Engineer: The target is a bacterial winged helix-turn-helix transcriptional regulator: MQLNLNPCPVGVTLALISDKWKIYIIHELQGGPRRPGEMRRLLKGISQKVLTENLRSMEKDGLLIRAVCGEVPPRVEYSLTELGGSLSPGLEAMFDWGSEYLQR

The starting minibinder is: SEEEEDEFELEAAEVFIEIVREMIRALEDFVRRGRQREQAERLLRKFRRLLEELEELRREVIERMERRRAAQ

Where do they meet?

Analyst: The binder's first helix lies along a largely hydrophobic target surface, from W97 and Y101 past M94 and L87 to L83. Its loop and second helix meet target E82 and the stretch from K60 to L63. All structures and binding outcomes here are computed, and none has been tested experimentally.

Engineer: What's your verdict on the binder edits L to E at position 27 and Q to I at 36: help, hindrance or neither?

Analyst: A major hindrance, with no reliable complex predicted. L27 in the first helix rests against target L87, while Q36 in the loop hydrogen-bonds to the backbone of target G62 and L83. Glutamate brings charge to a greasy patch, and isoleucine cannot make those bonds. Either could be responsible.

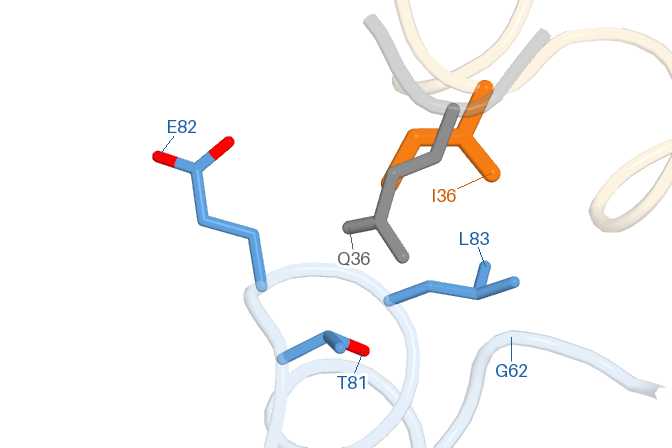
Q to I at 36 near target G62, T81, E82 and L83, with the old side chain gray, the new one orange and target residues blue. Dashes in these pictures mark polar contacts in a single prediction; the text counts only contacts that most of the models share.

Engineer: Are R to Y at 33 and R to N at 35 worth making?

Analyst: Not for binding; little change is expected. Both arginines form salt bridges with target E82, and neither replacement keeps a steady contact. Those bridges appear dispensable, perhaps because water competes for exposed charges.

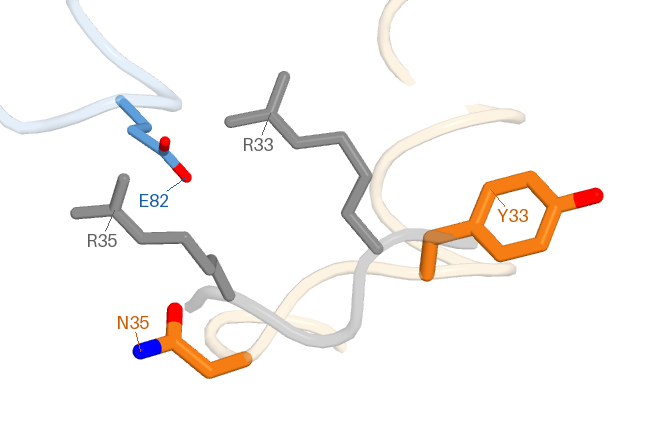
R to Y at 33 and R to N at 35 beside target E82.

Engineer: Would skipping A to K at 13, A to I at 26 and L to W at 27 mean missing a better binder?

Analyst: No, predicted binding falls sharply, and the binder's placement becomes uncertain. In the parent, A13 has no steady contact and A26 only grazes target S86. Tryptophan may be too bulky for L27's place against target L87, but all three edits enlarge the first helix's side chains, so blame is unclear.

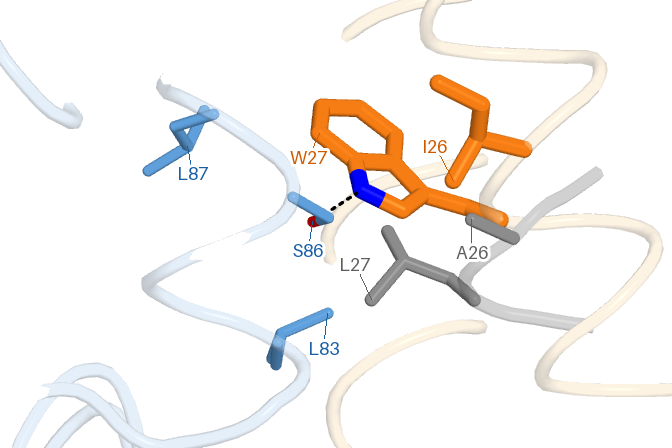
A to I at 26 and L to W at 27 near target L83, S86 and L87.

Engineer: How do you judge F to Y at 30 with R to K at 33?

Analyst: A hindrance, by prediction. F30 lies against target E82, L83 and S86. Tyrosine adds a hydrogen bond to E82's backbone but loses S86, and K33 drops the salt bridge. Since losing that bridge was tolerated earlier, I suspect the tyrosine.

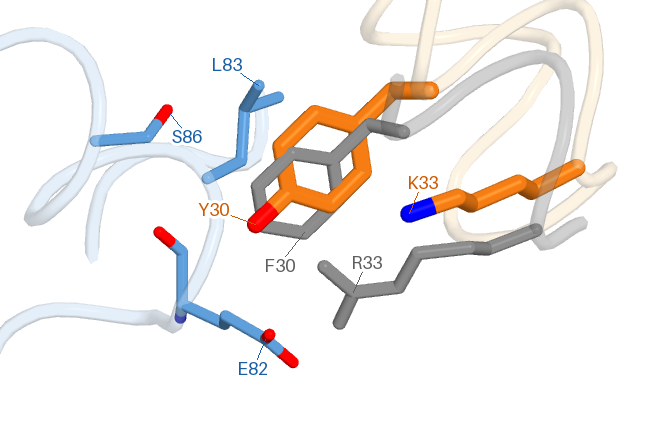
F to Y at 30 and R to K at 33 by target E82, L83 and S86.

Engineer: Is A to L at 40 with L to D at 57 worthwhile?

Analyst: Probably not; modelled binding drops steeply, with no dependable arrangement. In the second helix, A40 just brushes target L83 and L57 has no steady contact. Crowding by leucine or helix destabilization by aspartate is possible, but the contacts don't settle it.

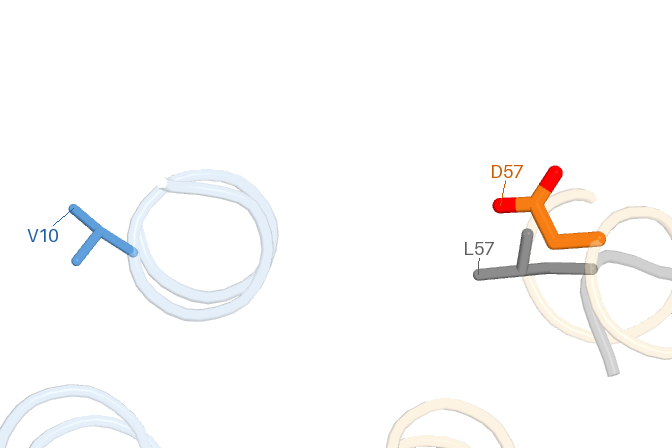
L to D at 57 near target V10.

Engineer: Suppose I leave out A to M at 12 and Q to M at 36. Do I miss anything?

Analyst: Yes, this design is predicted to bind better and becomes the parent. A12 touches target W97, while the longer M12 also reaches Y101; methionine's flexible chain suits aromatic faces. M36 trades its backbone hydrogen bonds for packing against target G62, T81 and L83. Elsewhere, binder F47 gains target L91, while binder I19 loses A93 and Q39 loses its bond to K60. Neither edit can take sole credit.

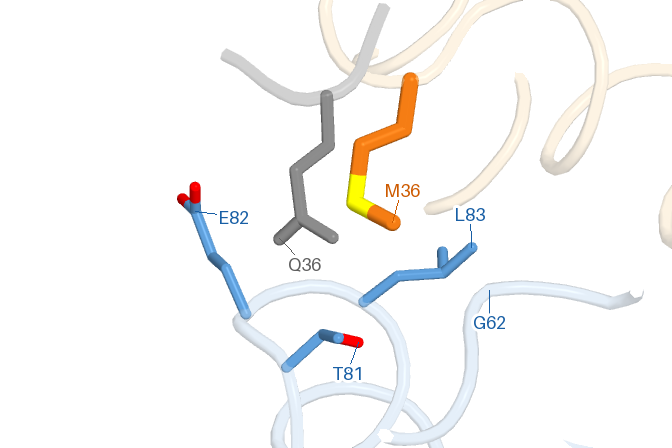
Q to M at 36 among target G62, T81, E82 and L83.

Engineer: Do L to N at 27 and L to R at 54 help or hinder?

Analyst: They hinder greatly in the prediction, leaving no trustworthy complex. Polar groups replace leucines that cover target L87 and P9, respectively. Every replacement of L27 so far accompanies a collapse, suggesting that its size and hydrophobicity matter, though none comes alone.

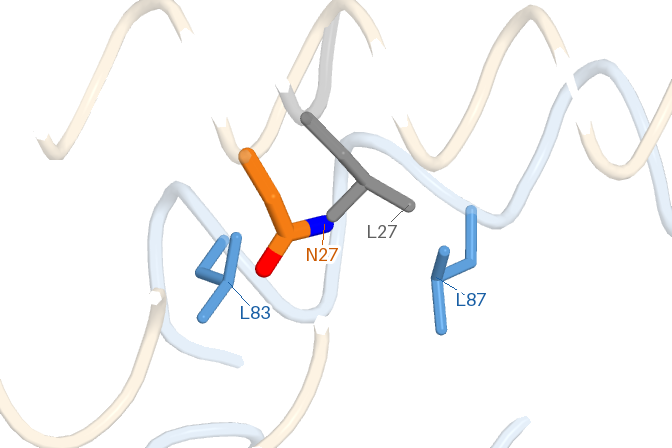
L to N at 27 near target L83 and L87.

Engineer: Is there value in V to K at 20 and E to M at 60?

Analyst: Probably not; a large loss of binding is predicted. V20 sits against target M94, which lysine only skims, while binder position 60 has no steady contact either way. The binder shifts, and its F47 and L50 lose target L91 and V12. A charge beside the hydrophobic strip is the likelier cause.

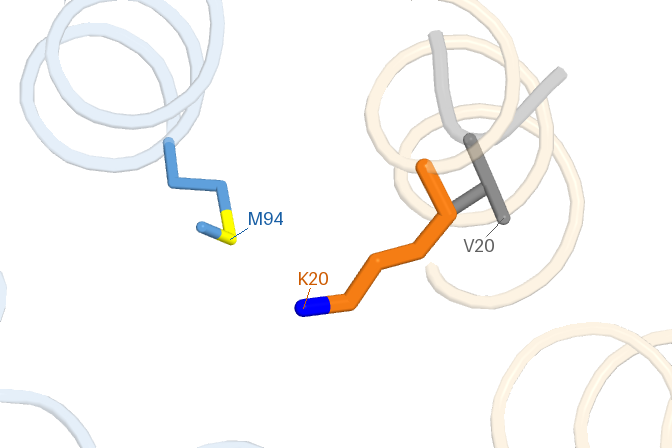
V to K at 20 beside target M94.

Engineer: Would dropping E to F at 9 and F to T at 47 cost me a better binder?

Analyst: No, computed binding declines. Position 9 swaps target Y101 for P9 as the binder shifts. F47, in the second helix, reaches target L16 and L91, whereas the small threonine holds neither. Losing that hydrophobic cover plausibly contributes.

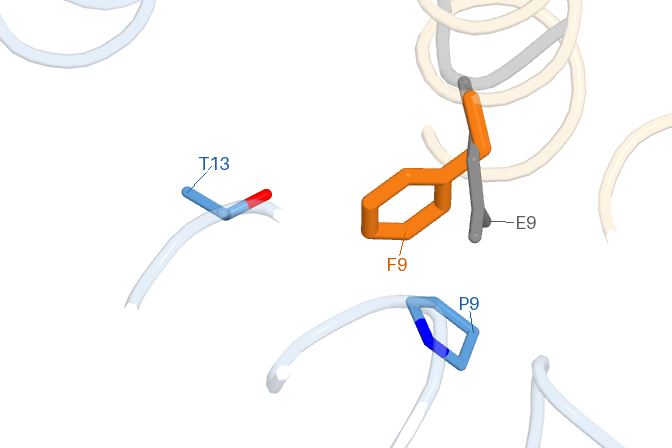
E to F at 9 near target P9 and T13, with the old binder laid onto the new pose.

Engineer: Your verdict on E to D at 4 and A to I at 26?

Analyst: A predicted help, and this becomes the parent. Position 4 makes no steady contact before or after. I26 reaches target L87, which alanine does not, and binder L43 gains target D61. Extra hydrophobic packing is the likely benefit, though not isolated. It also suggests I26 alone does not explain the earlier collapse alongside K13 and W27.

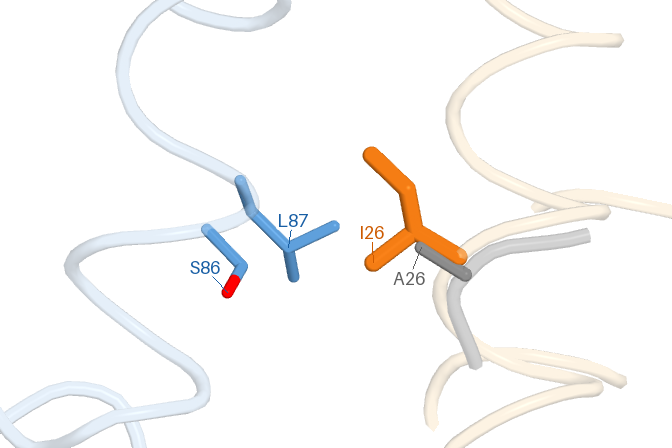
A to I at 26 by target S86 and L87.

Engineer: Are E to I at 5, L to G at 43 and E to A at 53 worth it?

Analyst: Probably not; binding is expected to fall. Position 5 loses target M1, and position 53 stays only loosely near target P9. Glycine removes L43's packing against target D61 and L83, and the binder shifts. Glycine also tends to weaken helices, making it my main suspect.

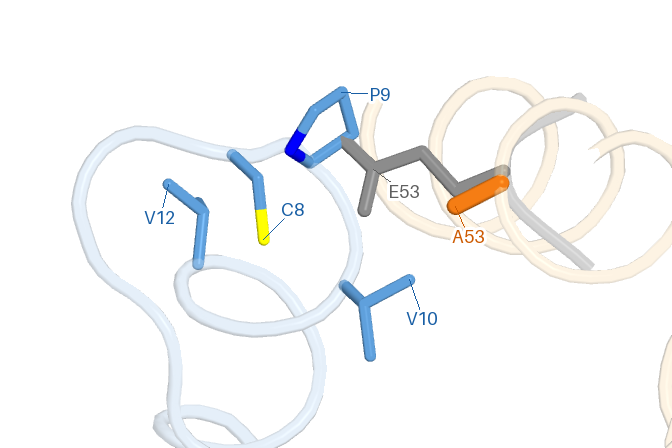
E to A at 53 near target C8, P9, V10 and V12.

Engineer: Do I lose a better binder by passing over E to D at 9 and V to I at 15?

Analyst: No, predicted binding is about the same, so the parent stays. Neither acid at 9 holds a steady contact here, and isoleucine meets target W97 just as valine does. Binder V20 loses target M94 without evident cost.

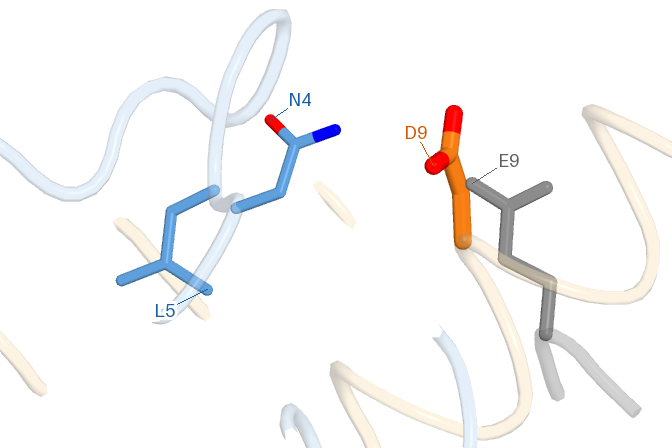
E to D at 9 near target N4 and L5.

Engineer: Help or hindrance: F to W at 16 with F to E at 30?

Analyst: A hindrance, as modelled. W16 keeps phenylalanine's contacts with target M94 and W97, adds P9, T13 and G98, and hydrogen-bonds to M94's backbone. But E30 gives up target E82, L83 and S86, and binder L43 also loses L83. Replacing a ring with an acid near acidic E82 may outweigh any gain, though tryptophan's own effect is unknown.

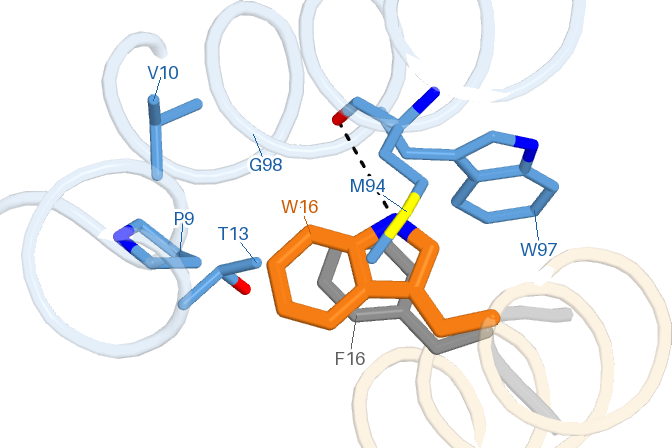
F to W at 16 among target P9, V10, T13, M94, W97 and G98.

Engineer: Should I make E to I at 11, F to L at 30 and L to V at 50?

Analyst: Probably not; predicted binding is far poorer, with no credible docking. In the parent, E11 touches target W97, F30 covers the L83 patch and L50 meets target L16. The smaller side chains at 30 and 50 may leave gaps, but the causes cannot be separated.

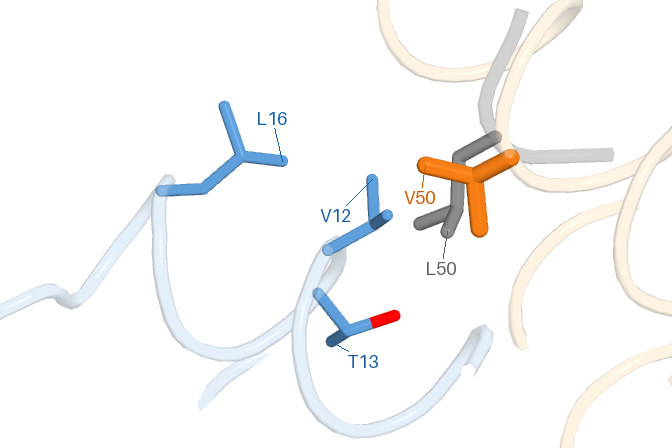
L to V at 50 near target V12, T13 and L16.

Engineer: Would I miss out by setting aside F to I at 16, M to Q at 36 and Q to A at 39?

Analyst: Yes, binding is predicted to improve, making this the parent. I16 keeps target M94 and W97 with less bulk. Q36 restores the hydrogen bonds to the target's G62 and L83 backbone and adds one to T81, which suits an amide. A39 retains only a light touch on target D61 and G62, perhaps leaving Q36 room. The credit is unresolved, but the earlier gain now looks more likely to come from M12 than M36.

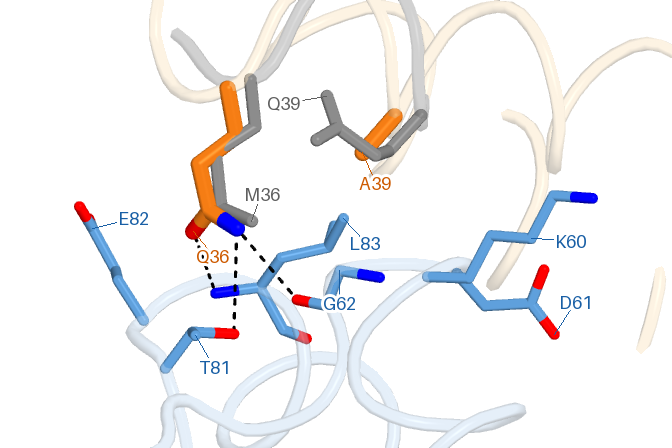
M to Q at 36 and Q to A at 39 near target K60, D61, G62, T81, E82 and L83.

Engineer: What's your reading of E to F at 9, I to F at 16 and R to K at 49?

Analyst: A predicted hindrance. F9 settles on target L5, where glutamate only grazes P7 and Y101. F16 touches the same target residues as isoleucine, and position 49 has no steady contact either way. The contacts don't explain the loss, though both designs with F9 fare worse.

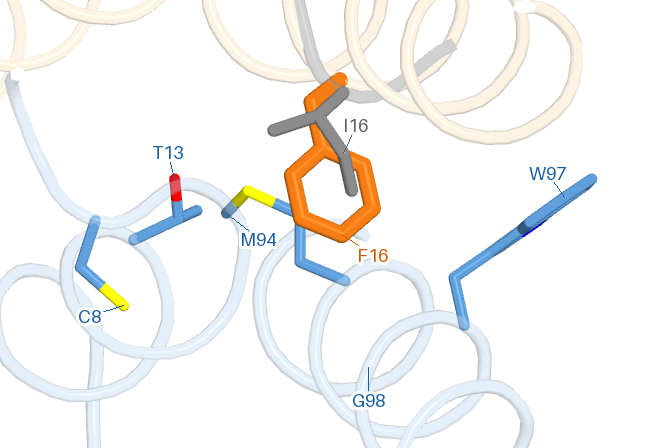
I to F at 16 near target C8, T13, M94, W97 and G98.

Engineer: Is R to S at 35 with K to R at 46 worth having?

Analyst: Not for binding; no real change is expected. Serine replaces the salt bridge to target E82 with a hydrogen bond, and arginine preserves lysine's bridge to target D61. These polar contacts seem accommodating.

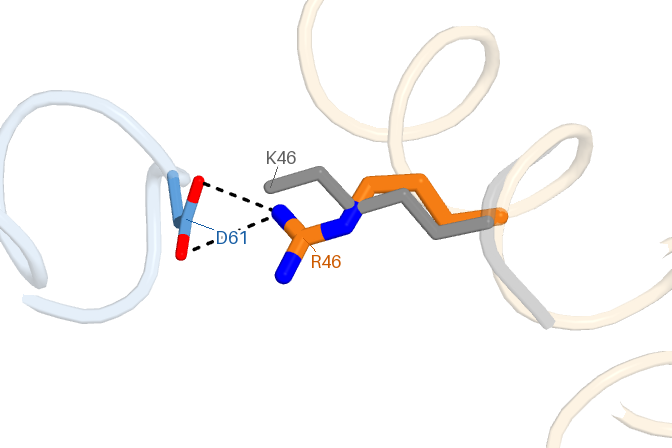
K to R at 46 beside target D61.

Engineer: If I discard A to T at 13 and F to M at 30, am I losing a better binder?

Analyst: No, computed binding declines sharply. Position 13 has no steady contact either way. M30 keeps target E82 and L83 but loses S86, and binder L43 loses target D61. Every replacement of F30 loses S86 or a reliable placement altogether, so its flat, nonpolar ring probably fits especially well, although an effect of T13 remains possible.

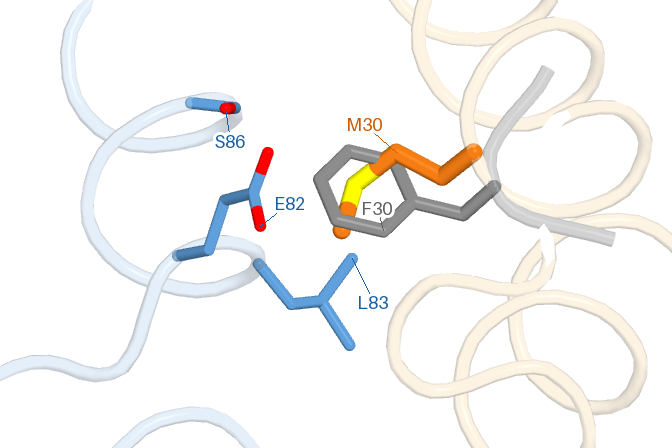
F to M at 30 by target E82, L83 and S86.

Engineer: Which design comes out best overall?

Analyst: The current parent, carrying D4, M12, I16, I26 and A39, with Q36 restored. It has a confidently modelled interface and is predicted to bind far better than the start: SEEDEDEFELEMAEVIIEIVREMIRILEDFVRRGRQREAAERLLRKFRRLLEELEELRREVIERMERRRAAQ

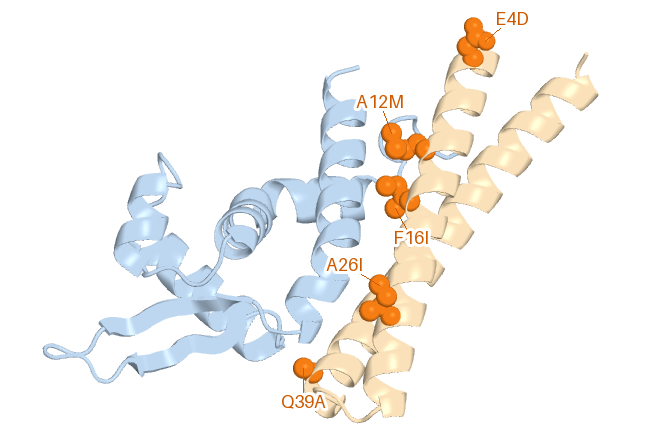
The final complex, with the target pale blue, the binder pale orange and side chains that differ from the start as orange spheres.

Engineer: So what does this target want from a binder?

Analyst: The predictions favor a continuous hydrophobic face on the first helix. Binder F8, M12, V15 and I16 cover the target's W97 and Y101 region, I19 and M23 lie over G90 and M94, and I26 and L27 meet L87. Around target L83, they favor phenylalanine at 30, leucine at 43 and a hydrogen-bonding glutamine at 36, though methionine is tolerated there. A positive side chain at 46 pairs with target D61, while the salt bridges to E82 look optional.

They disfavor charge at 20, replacing L27 or F30, phenylalanine at 9, and shrinking L43 or F47. Because every design combines edits, each of these preferences is an inference.